Interviewer: The target is an acylphosphatase from Alcaligenaceae: MADCETVEVCVKGRVQGVGFRASALRHAHLYGVKGWVSNAANGSVELVLQGSTDAIDQMVSWLHIGPEQAQVEQVDIQRSYTDKRYDFFDIR

The starting nanobody, numbered sequentially like the target, is: EVQLVESGGGVVQPGGSLRLSCAASGFYIDYYMMYWYRQAAGIERELIAAISSGGNAAYVDSVKGRFTISRDNSENTMYLQMNSLRAEDTGLYYCARNDYPTVGDGRSVGGSKSWGQGTLVTVSS

Co-folded model of the target and the binder:
Amino acid sequence: MADCETVEVCVKGRVQGVGFRASALRHAHLYGVKGWVSNAANGSVELVLQGSTDAIDQMVSWLHIGPEQAQVEQVDIQRSYTDKRYDFFDIR
Amino acid sequence: EVQLVESGGGVVQPGGSLRLSCAASGFYIDYYMMYWYRQAAGIERELIAAISSGGNAAYVDSVKGRFTISRDNSENTMYLQMNSLRAEDTGLYYCARNDYPTVGDGRSVGGSKSWGQGTLVTVSS
């Protein structure tokens, strides 16, 4: 079985308007993570991350830090059992 | 009982080095997201480094290249090696654990953390 899992992530704190989505795209590319990132109406940043366990772990470790201007207070993660496959990492 | 005990702080001149330790008991450090925070006087605690259960580290830009987070699972201890110290690194340094393990079902909800008491680092000429 291919090492491919999907997680849904919500990042809370001062995380919008700080270049979070652009930085997330760079890091997802660096780690080989597919999916997407989006700003949510409640001020959080939402992500879907798909890839190997280690790739997602690297991405999530970075998400606890964020770009320089961010103040990440909380990272919530839930495993997704979707059949959907992502070919790229997109900003939405 | 979860306990985190920091040590290794002290007074050092700019450009100097210190190695902080965080001895953990009541849990296995490689099952949890672990953090180093620092707090300067009159400022909220700031996250400076994190290490995942899988051993992947991340750093804020202000310490990247100067600080290294690591751990020794057999001693159940996390470390922060601080090199090229600057006056702005002065503060109380805390280790912390995310209260939700990162192994198992993979769910982590909430921002609850367990904290140590802190170790003081003073960088002055």

Designer: All structures and binding outcomes here are computed predictions, not measurements.

Interviewer: Would G54R/V109Y make the binder better?

Designer: Probably, yes; the predicted gain is large. In CDR2, G54 only grazes target D57, whereas R54 lies against target T53, D54 and D57 and forms a salt bridge with D54. In CDR3, V109 hardly reaches target D76, while Y109 packs against target H64, V75 and I77 and pairs its backbone with V75. Binder S108 gains hydrogen bonds to target Q74 and D76, though binder Y35 loses its bond to target H64. A positive charge suits the acidic patch and a ring offers more packing surface, but their contributions can't be separated here. This variant becomes the template for further replacements.

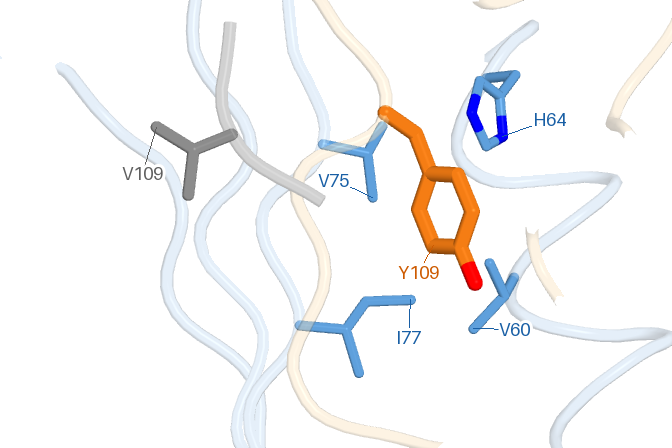
V109Y near target V60, H64, V75 and I77, with the old binder laid onto the new pose, the old side chain gray, the new one orange and target residues blue. Only one of the repeated predictions is pictured each time, with dashes for its possible hydrogen bonds; a bond that most other predictions lack is treated as absent in the text.

Interviewer: Would N56S help or hurt the interaction?

Designer: Hurt, and badly, in the prediction. N56 in CDR2 hydrogen-bonds to target D54 and D57, rests against Q58 and has a backbone hydrogen bond with S61. Serine keeps only the D57 and Q58 contacts, and binder R54 stops packing against target D54. Serine is probably too short to span this stretch of helix.

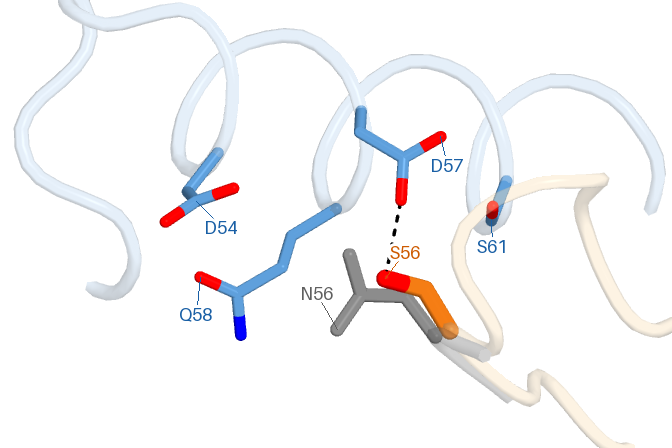
N56S beside target D54, D57, Q58 and S61.

Interviewer: Does R54Y/A58R tend to improve or spoil binding?

Designer: It is predicted to spoil it severely. The variant can't be placed reliably, so its contacts are unknown. Within CDR2, tyrosine removes the charge that pairs with target D54, and arginine adds bulk where alanine sits against target S61. Either or both could be responsible.

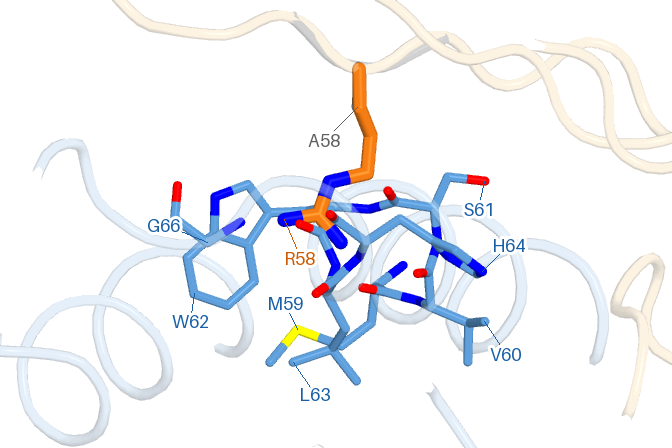
A58R, with the variant laid onto the earlier pose, near target V60, S61, W62 and H64.

Interviewer: Will N56T let the binder engage the target more strongly?

Designer: No, far less strongly, as modelled. Like serine, threonine keeps contact with target D57 and Q58 but loses the bonds to D54 and S61, and binder R54 again loses its packing against target D54. A short hydroxyl side chain seems a poor substitute for the amide.

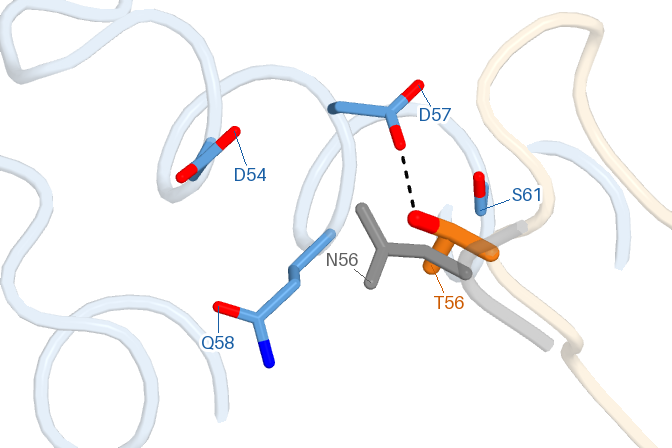
N56T beside target D54, D57, Q58 and S61.

Interviewer: Would S52Y make the binder better?

Designer: Probably not; its prediction is far worse. S52 in CDR2 hydrogen-bonds to target D57. With tyrosine, no dependable arrangement of the complex emerges. It has a hydroxyl too, but on a large ring that may not fit.

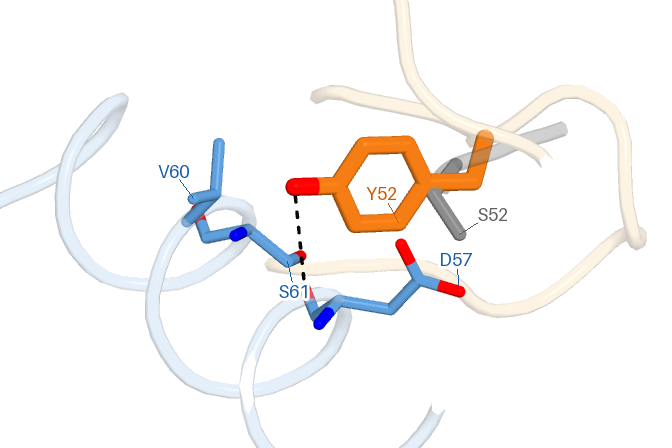
S52Y near target D57, V60 and S61.

Interviewer: Would R54N help or hurt?

Designer: It is expected to hurt greatly. Asparagine still touches target D57 but gives up T53 and the salt bridge with target D54. This trial isolates binder position 54, and suggests that arginine's charge, reach or both matter there.

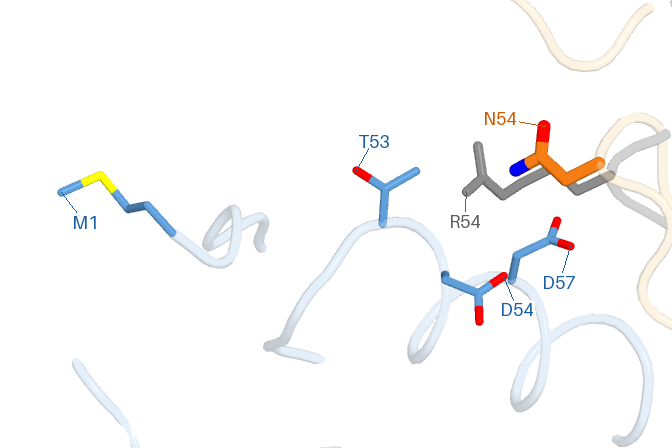
R54N near target M1, T53, D54 and D57.

Interviewer: Does N56Q improve binding or spoil it?

Designer: It spoils predicted binding by a wide margin. Glutamine packs against target D57 and Q58 and retains the backbone bond with S61, but the hydrogen bonds to the aspartates go, as does binder R54's packing against target D54. The extra methylene probably carries the amide out of position.

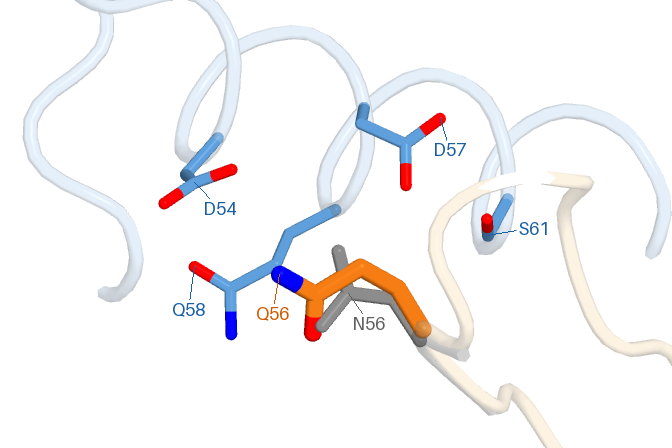
N56Q beside target D54, D57, Q58 and S61.

Interviewer: Will M33L let the binder engage more strongly?

Designer: No, the computed binding is much weaker. M33 in CDR1 lies against target S61 and H64, while leucine reaches only H64. Binder Y35 also loses its packing against target H64, binder R54 its packing against target D54, and binder N56 its backbone bond with target S61. Flexible methionine may fit where branched leucine unsettles its neighbours.

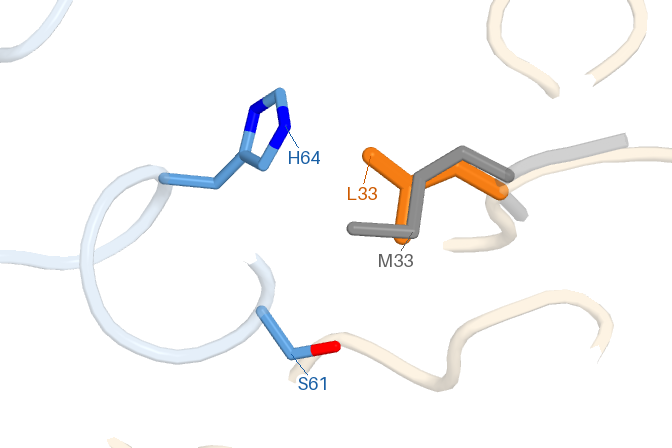
M33L beside target S61 and H64.

Interviewer: Would D105N make the binder better?

Designer: Probably not; the prediction looks unchanged, so the template keeps D105. This CDR3 residue only brushes target R79, and asparagine makes no lasting contact. Binder Y35 gains a hydrogen bond to target H64, while binder S108 and Y109 lose theirs to the target strand from Q74 to D76. The charge appears to matter little.

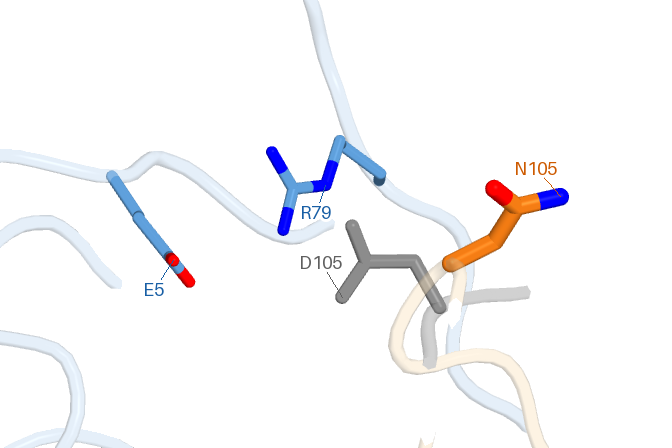
D105N near target E5 and R79.

Interviewer: Would S52G help or hurt the interaction?

Designer: Hurt, heavily, according to the prediction, and the binder's placement becomes uncertain. Glycine lacks the hydroxyl that bonds to target D57. Taken with the tyrosine result, this suggests the position needs both small size and a hydrogen-bonding side chain.

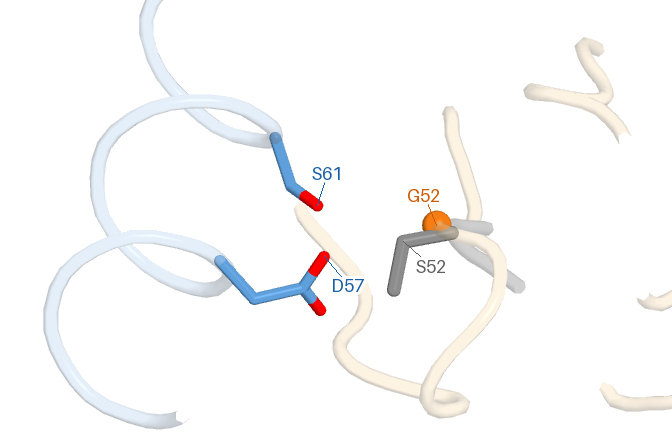
S52G near target D57 and S61.

Interviewer: Does Y109L/G111A tend to improve or spoil binding?

Designer: It tends to spoil predicted binding, plainly but less drastically. Leucine keeps the packing against target V75 and I77, loses H64 and shifts its backbone pairing from V75 to I77. Also in CDR3, A111 meets target Q74, where glycine had no regular partner. Binder S108 loses its bond to Q74, and binder Y35 gains a bond to H64. Neither replacement can be blamed alone.

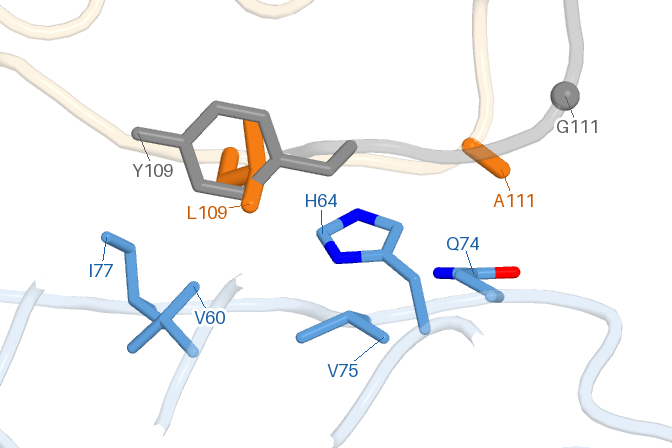
Y109L/G111A near target V60, H64, Q74, V75 and I77.

Interviewer: Will Y28T let the binder engage more strongly?

Designer: Yes, more strongly, as modelled, and T28 joins the template. Neither residue at this CDR1 position touches the target consistently, so direct contacts don't explain the gain. Elsewhere, binder Y35 bonds to target H64 and binder S108 pairs its backbone with target I77. S108's bonds to target Q74 and D76 disappear, along with binder Y109's backbone pairing with target V75.

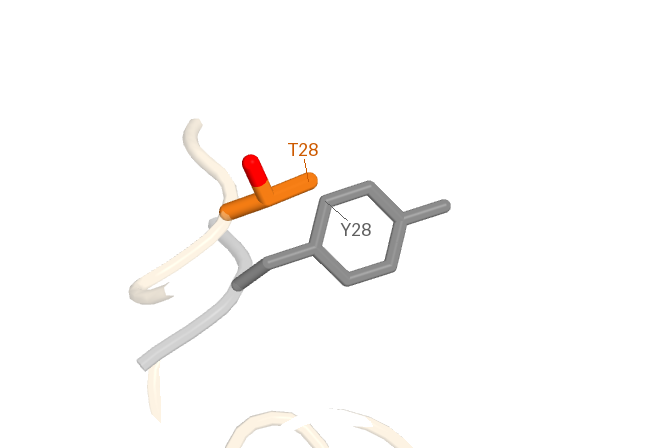
Y28T, with no target residue close enough to draw.

Interviewer: Would N56V/G110N make the binder better?

Designer: Probably not; it is predicted to be far worse, with no trustworthy pose to inspect. Valine can't make asparagine's side-chain bonds to target D54 and D57. G110 in CDR3 has a backbone hydrogen bond with target D76, which an added side chain might disturb. The other replacements at 56 make valine a suspect, but this trial doesn't isolate it.

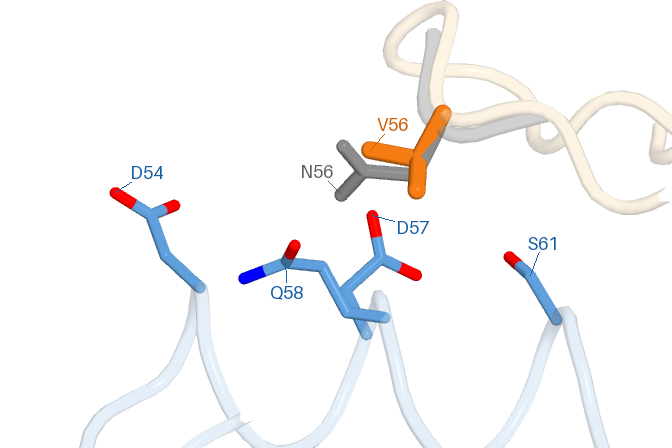
N56V near target D54, D57, Q58 and S61.

Interviewer: Would Y109H help or hurt?

Designer: Neither, really, in the prediction, so Y109 stays. In this template tyrosine rests against target D76, whereas histidine makes a backbone hydrogen bond with target Q74. This part of CDR3 seems able to meet the strand in several ways.

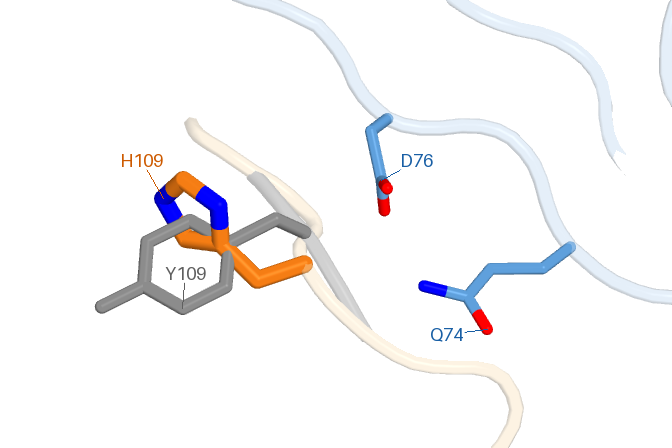
Y109H beside target Q74 and D76.

Interviewer: Does A50V improve binding or spoil it?

Designer: It improves predicted binding, and V50 enters the template. A50 in CDR2 scarcely reaches target I65, while valine packs against target S61 and H64, plausibly filling spare room beside the helix. Binder framework residue V60 now touches target I65, binder R107 takes over from S108 in backbone pairing with target I77, and S108 bonds to target Q74 again. Binder M33 loses its contact with S61, and binder Y35 its hydrogen bond to H64.

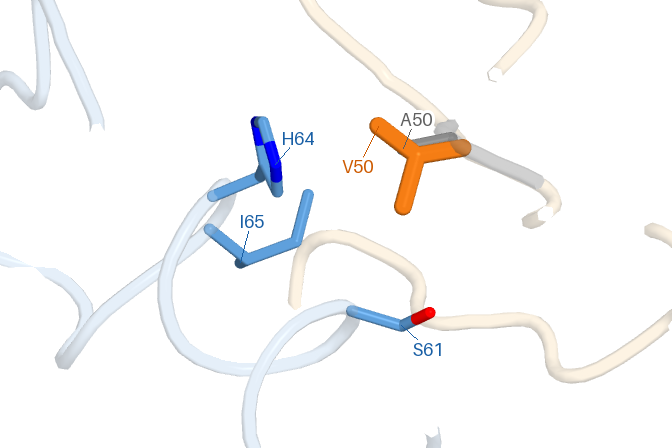
A50V beside target S61, H64 and I65.

Interviewer: On this template, will D105N let the binder engage more strongly?

Designer: No, about as strongly, as computed, and D105 stays. Aspartate now pairs its backbone with target R79 and both hydrogen-bonds to and packs against target Y81. Asparagine keeps only the backbone pairing, so the Y81 contacts appear to add little.

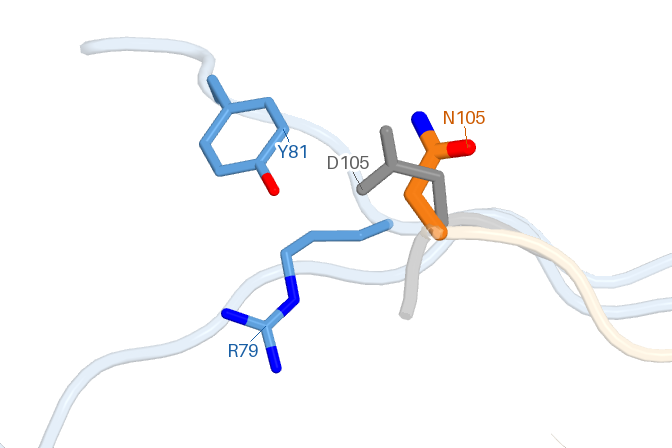
D105N beside target R79 and Y81.

Interviewer: Would S52G/R54N make the binder better?

Designer: Probably not; the prediction is far worse, as it is for each replacement alone. Serine's bond to target D57 is gone, as are arginine's contact with target T53 and salt bridge with target D54. Binder G52 makes a backbone hydrogen bond with target S61, and binder N54 does so with D57 while resting against it. Binder M33 gains contact with target V60, and binder Y35 and L47 gain interactions with target H64, but binder R107 and S108 lose their bonds to the strand. The new contacts apparently can't make up for the lost ones.

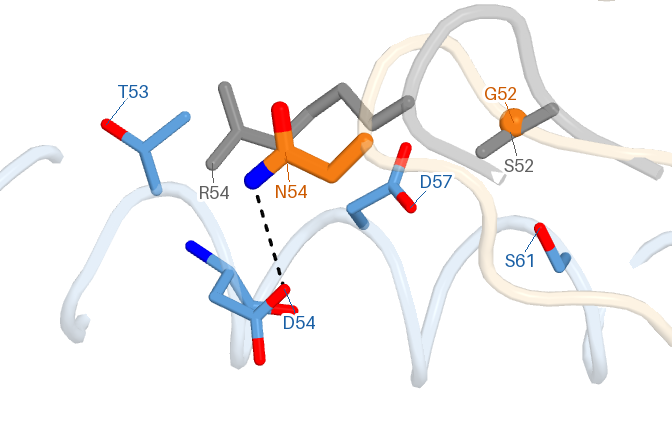
S52G/R54N near target T53, D54, D57 and S61.

Interviewer: Which design ranks best overall?

Designer: The one carrying Y28T/A50V/G54R/V109Y, which has a confidently modelled interface and is predicted to bind far better than the start: EVQLVESGGGVVQPGGSLRLSCAASGFTIDYYMMYWYRQAAGIERELIAVISSRGNAAYVDSVKGRFTISRDNSENTMYLQMNSLRAEDTGLYYCARNDYPTVGDGRSYGGSKSWGQGTLVTVSS

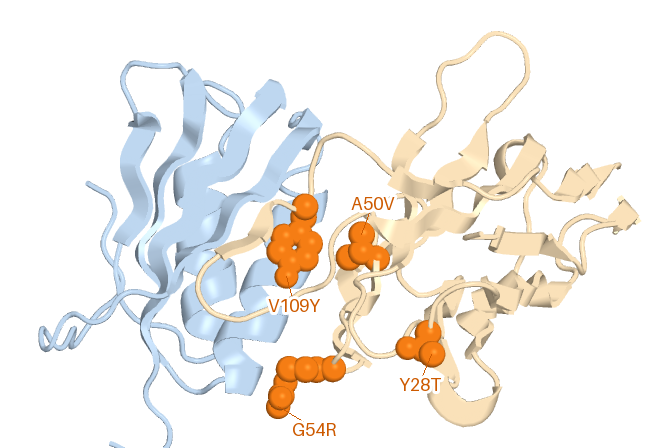
The whole final complex, with the target pale blue, the binder pale orange and the side chains that differ from the start as orange spheres.

Interviewer: What does this target want from a binder?

Designer: The predictions favor a precise polar fit between CDR2 and the target's acidic helix patch at D54 and D57. On the binder, that means a small hydroxyl at 52, a long, positive arginine at 54 and asparagine's short amide at 56. Around target S61, H64 and I65, they favor close packing, with flexible methionine at binder position 33 and valine at 50, alongside binder Y35, L47, A58 and V60.

CDR3 follows the target strand from Q74 to R79, pairing backbones through binder D105, R107 and Y109, with further hydrogen bonds from S108. It looks more tolerant: aspartate or asparagine serves at 105, and tyrosine or histidine at 109. Away from the interface, threonine is favored over tyrosine at 28.

The predictions argue against removing or greatly enlarging the binder's side chain at 52, giving up arginine at 54, shortening or lengthening the side chain at 56, and putting leucine at 33. A58R, G110N, Y109L and G111A appear only in unfavorable pairs, so they call for caution, though their individual effects are unknown.